# Nanobody design against a bacterial DUF1905 protein

The target was a bacterial protein containing a DUF1905 domain. The site lay on strands rich in aromatic side chains and on the loops beside them.

Target sequence: MDEYERKIKAKVWLYPGPSPWYFITIPEKNSLEIKKKFGAFHRGWGSIPVRIRLGLTNWDTSIFWEKKGTYILPIKKSVRASEKITSGDTVSFTMTIQNIV

Starting nanobody (VHH): EVQLVESGGGVVQPGGSLRLSCVASRIDVSLFFAAWYRQTPGNQRDWLATIIGDIGTNYADSVKGRFTVSRDNAKNTVYLQMNSLRPEDTALYYCRDYAYDYWGQGTLVTVSS

Numbering runs sequentially along each chain rather than following an antibody scheme. All structures and changes in binding were computed, not measured. Each step mutated the nanobody and compared the result with the working design, the best one up to that point.

## 1. Asn58 in CDR2

Aspartate in place of Asn58 was predicted to bind much more weakly. Both side chains hydrogen-bonded to target Ser19, although the nanobody's Tyr100 lost contact with target Trp65. The contacts explained little, but a negative charge may have been costly here.

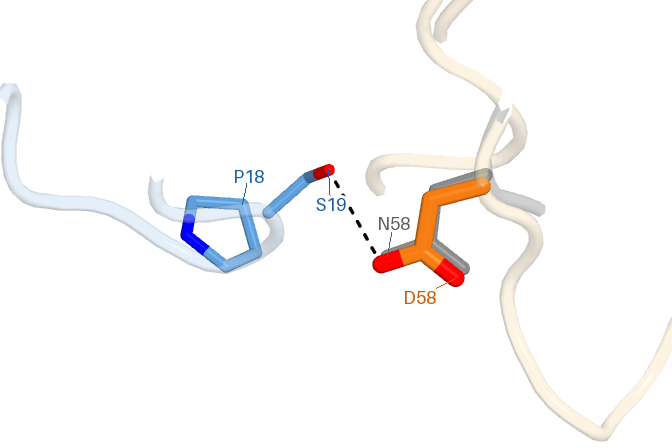
Aspartate (new, orange) in place of Asn58 (old, gray), with target Pro18 and Ser19 (blue). These views use one predicted model apiece and draw its polar contacts as dashes; the discussion ignores those that don't recur across predictions.

## 2. Ser30 in CDR1

With asparagine in place of Ser30, predicted binding was much weaker. Serine had rested on target Gly46, whereas asparagine lay against target Trp45 and hydrogen-bonded to its backbone. The nanobody's Thr50 also left target Ser19, suggesting that the larger side chain shifted the fit.

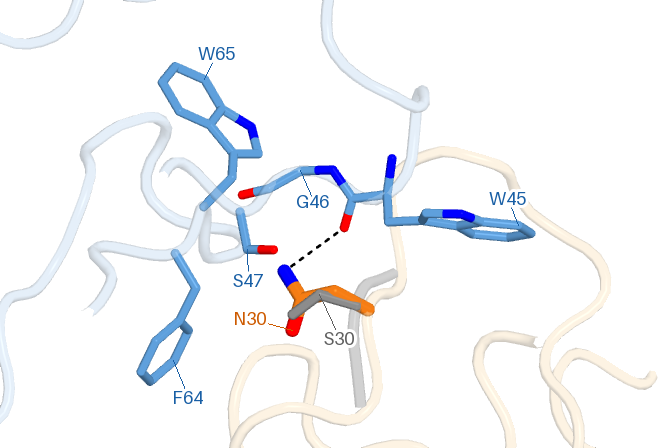
Asparagine in place of Ser30, with target Trp45, Gly46 and Ser47.

## 3. Ala99 in CDR3

Isoleucine in place of Ala99 gave a variant predicted to bind far more weakly, with no reliable binding pose. Alanine had nestled against target Phe64 and Glu66 and made a backbone hydrogen bond with target Lys67. A branched side chain probably could not sit so close.

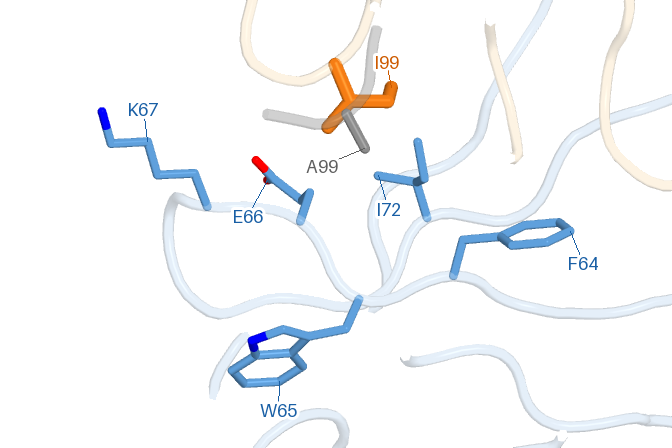
Isoleucine in place of Ala99, with target Phe64, Glu66 and Lys67.

## 4. Ile27, Phe33, Tyr98 and Tyr100

This step put threonine in place of Ile27, serine in place of Phe33, isoleucine in place of Tyr98 and histidine in place of Tyr100. Much weaker binding was predicted, and the pose was uncertain. Phe33 had met target Tyr15, Trp21, Phe23 and Phe64, and Tyr98 had shared Tyr15. Losing those rings plausibly hurt, though no mutation was isolated.

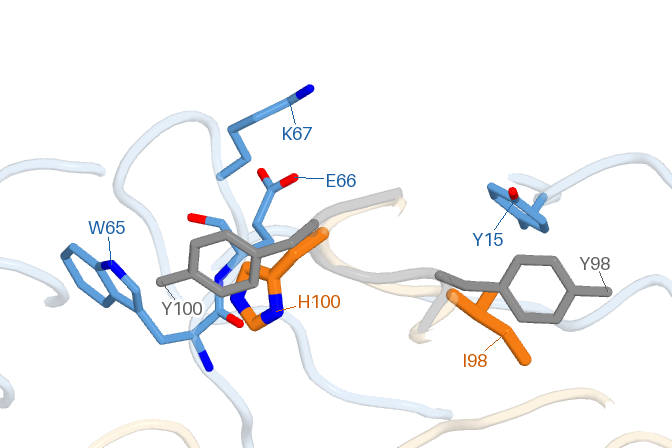
Histidine in place of Tyr100 and isoleucine in place of Tyr98, overlaid on the earlier pose with target Tyr15, Trp65, Glu66 and Lys67.

## 5. Ile27, Phe33, Ile55 and Ala99

A variant with threonine in place of Ile27, tryptophan in place of Phe33, valine in place of Ile55 and leucine in place of Ala99 was predicted to bind more weakly. Tryptophan reached target Ile72 but left Trp21 and Phe64, while valine picked up target Trp21. Threonine and leucine only grazed the target, and their backbone hydrogen bonds to its Gly46 and Lys67 were gone, a likely cost.

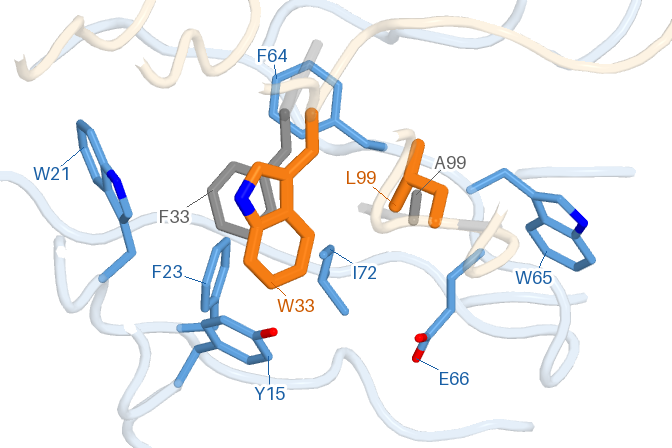
Tryptophan in place of Phe33 and leucine in place of Ala99, with target Tyr15, Phe23, Phe64 and Glu66.

## 6. Ser30, Phe32, Asn58 and Tyr98

Threonine in place of Ser30, aspartate in place of both Phe32 and Asn58, and arginine in place of Tyr98 together weakened predicted binding greatly. No dependable pose emerged. Phe32 had covered target Ser47, Ser62 and Phe64, where burying a charge could be expensive, but Asp58 alone had already done badly.

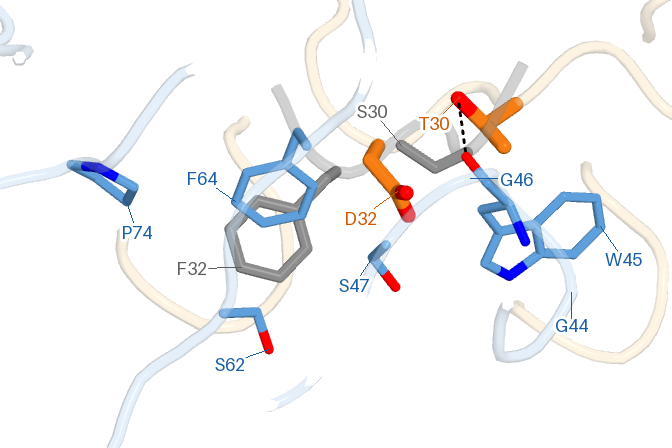
Aspartate in place of Phe32 and threonine in place of Ser30, with target Gly46, Ser47, Ser62 and Phe64.

## 7. Asp28, Val29, Ala99 and Tyr100

With threonine in place of Asp28, isoleucine in place of Val29, serine in place of Ala99 and glutamate in place of Tyr100, the nanobody was predicted to bind much more weakly. Its placement was unresolved. The mutations removed a salt bridge from Asp28 to target Lys35 and replaced a ring beside target Glu66 with a like charge; either may have contributed.

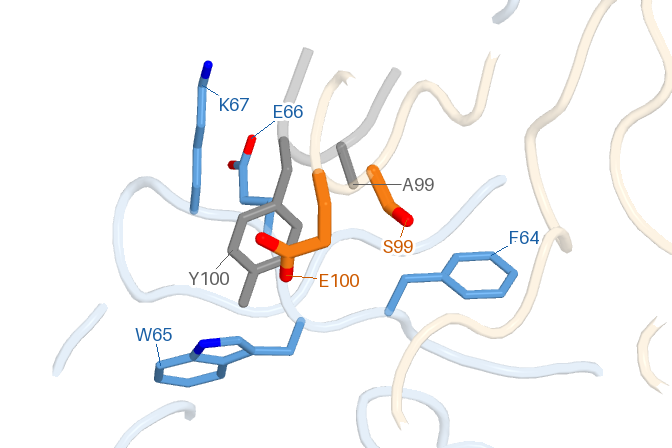
Glutamate in place of Tyr100 and serine in place of Ala99, with target Trp65, Glu66 and Lys67.

## 8. Phe33, Ile52, Gly56 and Thr57

Arginine in place of Phe33, valine in place of Ile52, and serine in place of both Gly56 and Thr57 also led to far weaker predicted binding, without a trustworthy pose. Gly56 and Thr57 had only brushed target Trp21. A charge in the aromatic cluster around Phe33 was a plausible cause, untested alone.

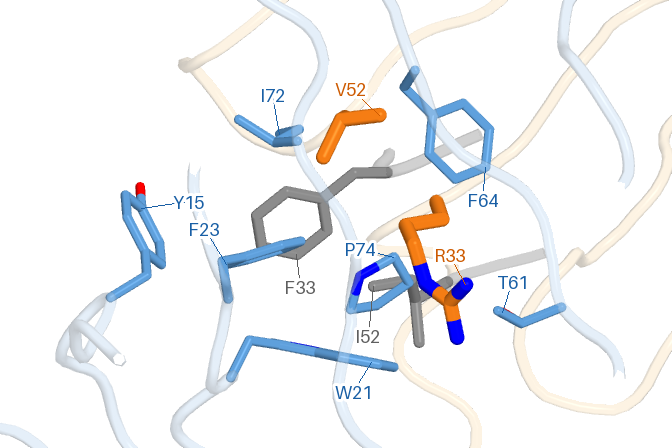
Arginine in place of Phe33 and valine in place of Ile52, with target Tyr15, Trp21, Phe23 and Phe64.

## 9. Tyr100 in CDR3

Serine in place of Tyr100 was predicted to bind much more weakly. The ring had spanned target Trp65, Glu66 and Lys67, while serine scarcely reached Lys67. A new hydrogen bond from the nanobody's Asn76 to the backbone of target Gly44 apparently could not replace that packing.

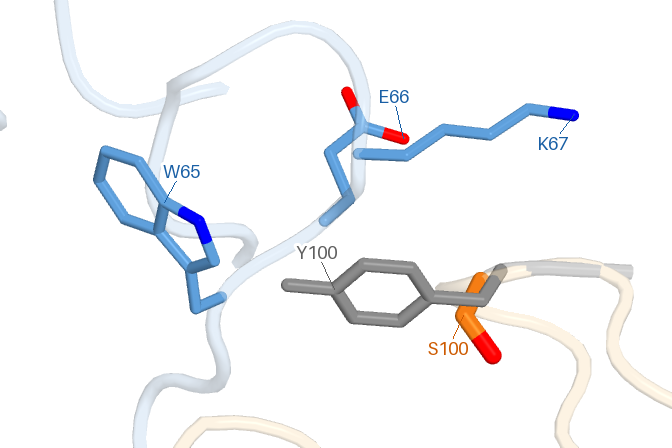
Serine in place of Tyr100, with target Trp65, Glu66 and Lys67.

## 10. Ile27, Phe33, Ile52 and Asn58

The combination of glycine in place of Ile27, tryptophan in place of Phe33, valine in place of Ile52 and serine in place of Asn58 was predicted to bind more tightly. All four were carried into the working design.

Glycine gave up packing on target Phe41 and Trp45 but kept the backbone hydrogen bond to Gly46. Tryptophan met target Trp13, Tyr15, Phe23 and Phe64, valine held target Trp21 and Pro74, and serine preserved the bond to target Ser19. The larger ring and smaller neighbor may have complemented each other, but no single mutation could be credited.

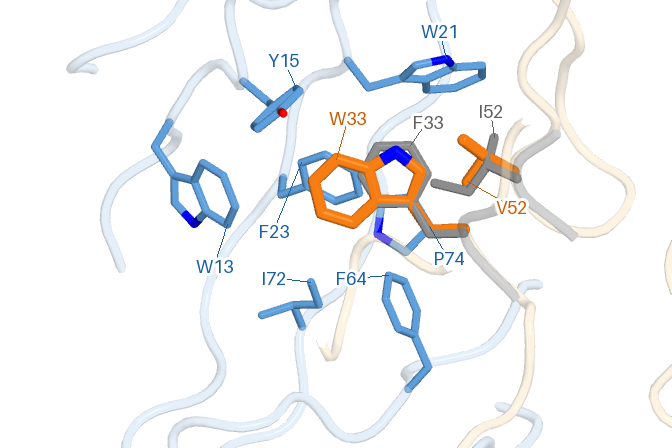
Tryptophan in place of Phe33 and valine in place of Ile52, with target Trp13, Tyr15, Trp21, Phe23, Phe64 and Pro74.

## 11. Ala99 in CDR3

On this background, isoleucine in place of Ala99 was again predicted to bind far more weakly. It touched only target Glu66, losing Phe64 and the backbone bond to Lys67. The extra bulk probably held CDR3 away from the target.

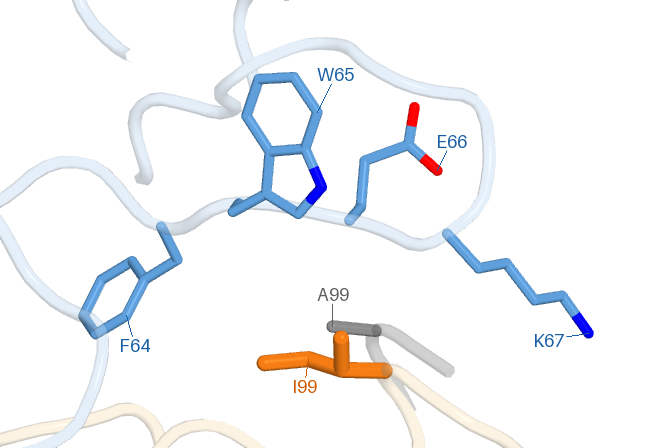
Isoleucine in place of Ala99, with target Phe64, Glu66 and Lys67.

## 12. Ile55 in CDR2

Glutamine in place of Ile55 tightened predicted binding and joined the working design. Isoleucine had leaned on target Pro74 and Lys76. Glutamine instead lay against target Trp21 and Thr61, hydrogen-bonding to Thr61 and the backbone of Asp60. Its amide seemed to suit this polar strand edge, even though the nanobody's Trp33 lost target Trp13.

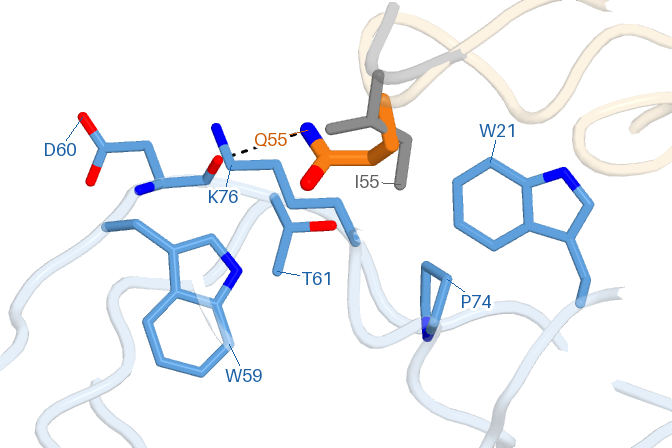
Glutamine in place of Ile55, with target Trp21, Asp60, Thr61, Pro74 and Lys76.

## 13. Ser30 in CDR1

Glutamine in place of Ser30 produced much weaker predicted binding. It left target Gly46 for Trp45 and hydrogen-bonded to Ser47, but the nanobody's Gln55 lost its bond to target Asp60. As with asparagine, a larger residue here appeared to disturb distant contacts.

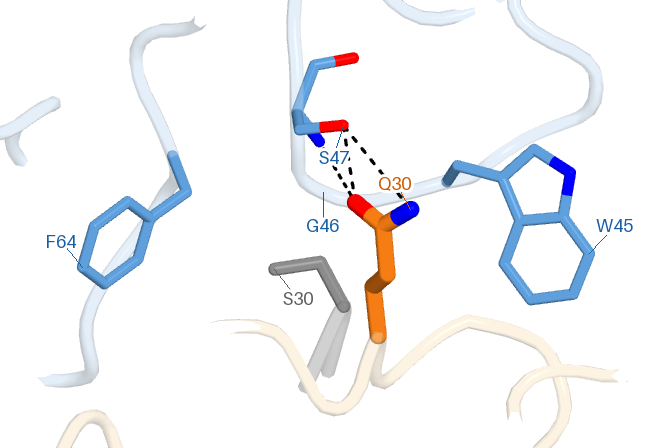
Glutamine in place of Ser30, with target Trp45, Gly46 and Ser47.

## 14. Asp28 in CDR1

With isoleucine in place of Asp28, the nanobody was predicted to bind about as tightly, and aspartate stayed. Asp28 no longer had its salt bridge and merely touched target Trp45. Isoleucine met target Trp65 instead, apparently an even trade.

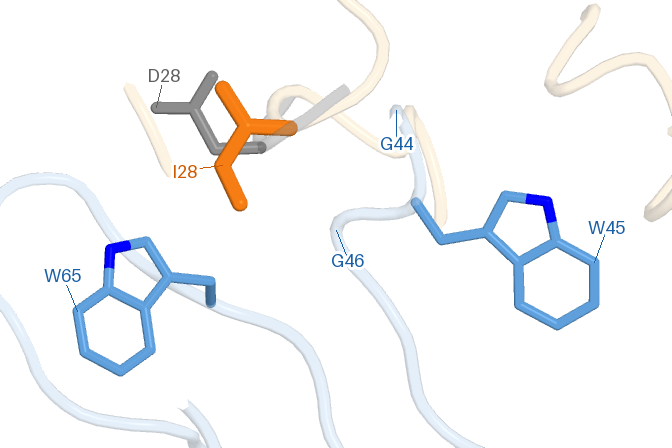
Isoleucine in place of Asp28, with target Trp45 and Trp65.

## 15. Gly27, Trp33, Ser58 and Tyr98

Threonine in place of Gly27, glutamine in place of Ser58, and isoleucine in place of both Trp33 and Tyr98 sharply weakened predicted binding. The pose was unreliable. Both rings that had met target Tyr15 were gone, a possible cause that could not be separated from the other mutations.

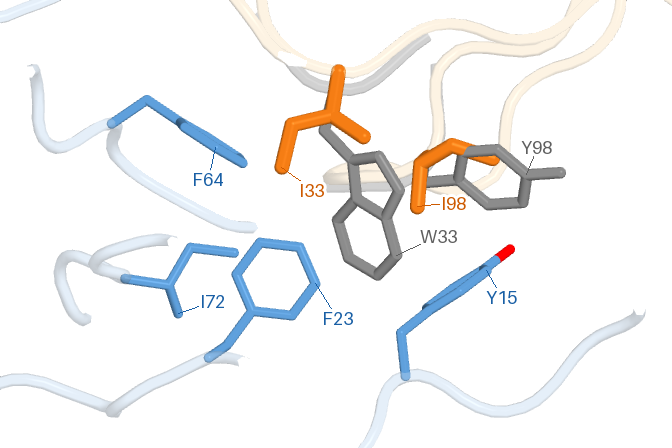
Isoleucine in place of Trp33 and Tyr98, with target Tyr15, Phe23, Phe64 and Ile72.

## 16. Gly56 in CDR2

Histidine in place of Gly56 was predicted to bind much more weakly. Glycine had hardly touched target Trp21, whereas histidine pressed against it and target Lys76. Neighboring Gln55 lost Trp21 and both hydrogen bonds, so the ring had probably displaced it.

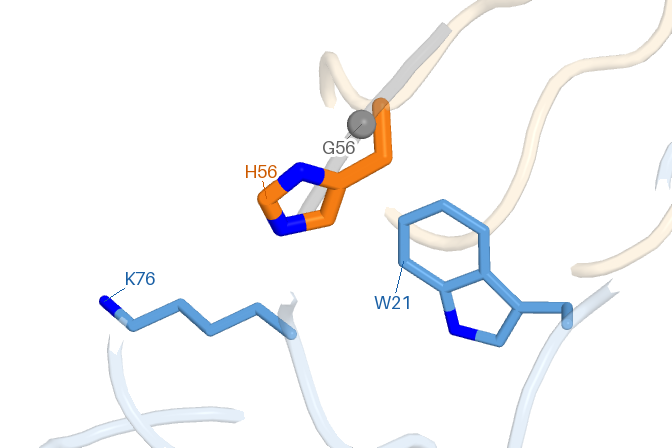
Histidine in place of Gly56, with target Trp21 and Lys76.

## The final design

The best design came from step 12 and carried Gly27, Trp33, Val52, Gln55 and Ser58. It was predicted to bind far more tightly than the starting nanobody, with a confidently modelled interface.

Final sequence: EVQLVESGGGVVQPGGSLRLSCVASRGDVSLFWAAWYRQTPGNQRDWLATIVGDQGTSYADSVKGRFTVSRDNAKNTVYLQMNSLRPEDTALYYCRDYAYDYWGQGTLVTVSS

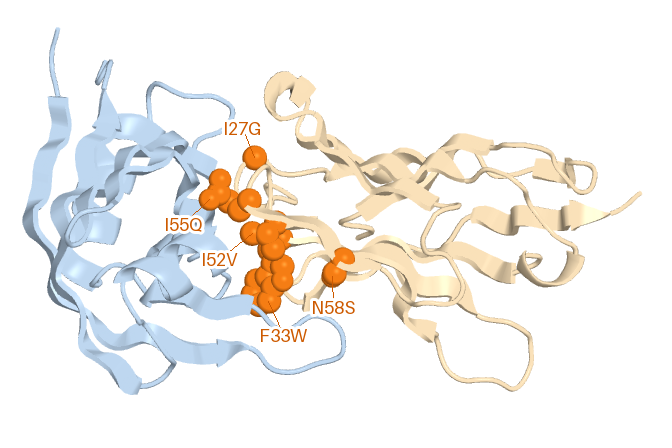
The final complex, with the target in pale blue, the nanobody in pale orange and the mutated side chains as orange spheres.

## What the target wants

The predictions favored a core of nanobody rings: Trp33 against target Tyr15, Phe23, Phe64 and Ile72, flanked by Phe32 and Tyr98, with Tyr100 across target Trp65 to Lys67. Of these, only Tyr100 was tested alone. The nanobody's Val52 added nonpolar packing on target Trp21 and Pro74.

At the edges, they favored neutral hydrogen-bonding side chains, with Gln55 reaching target Asp60 and Thr61, and Ser58 reaching target Ser19. Backbone bonds from nanobody positions 27 and 99 to target Gly46 and Lys67 persisted in both improved designs, while position 28 accepted aspartate or isoleucine in the final background.

The predictions argued against aspartate at nanobody position 58, stripping away the core rings, and enlarging Ser30, Gly56 or Ala99, where added bulk tended to cost existing contacts even when it made new ones.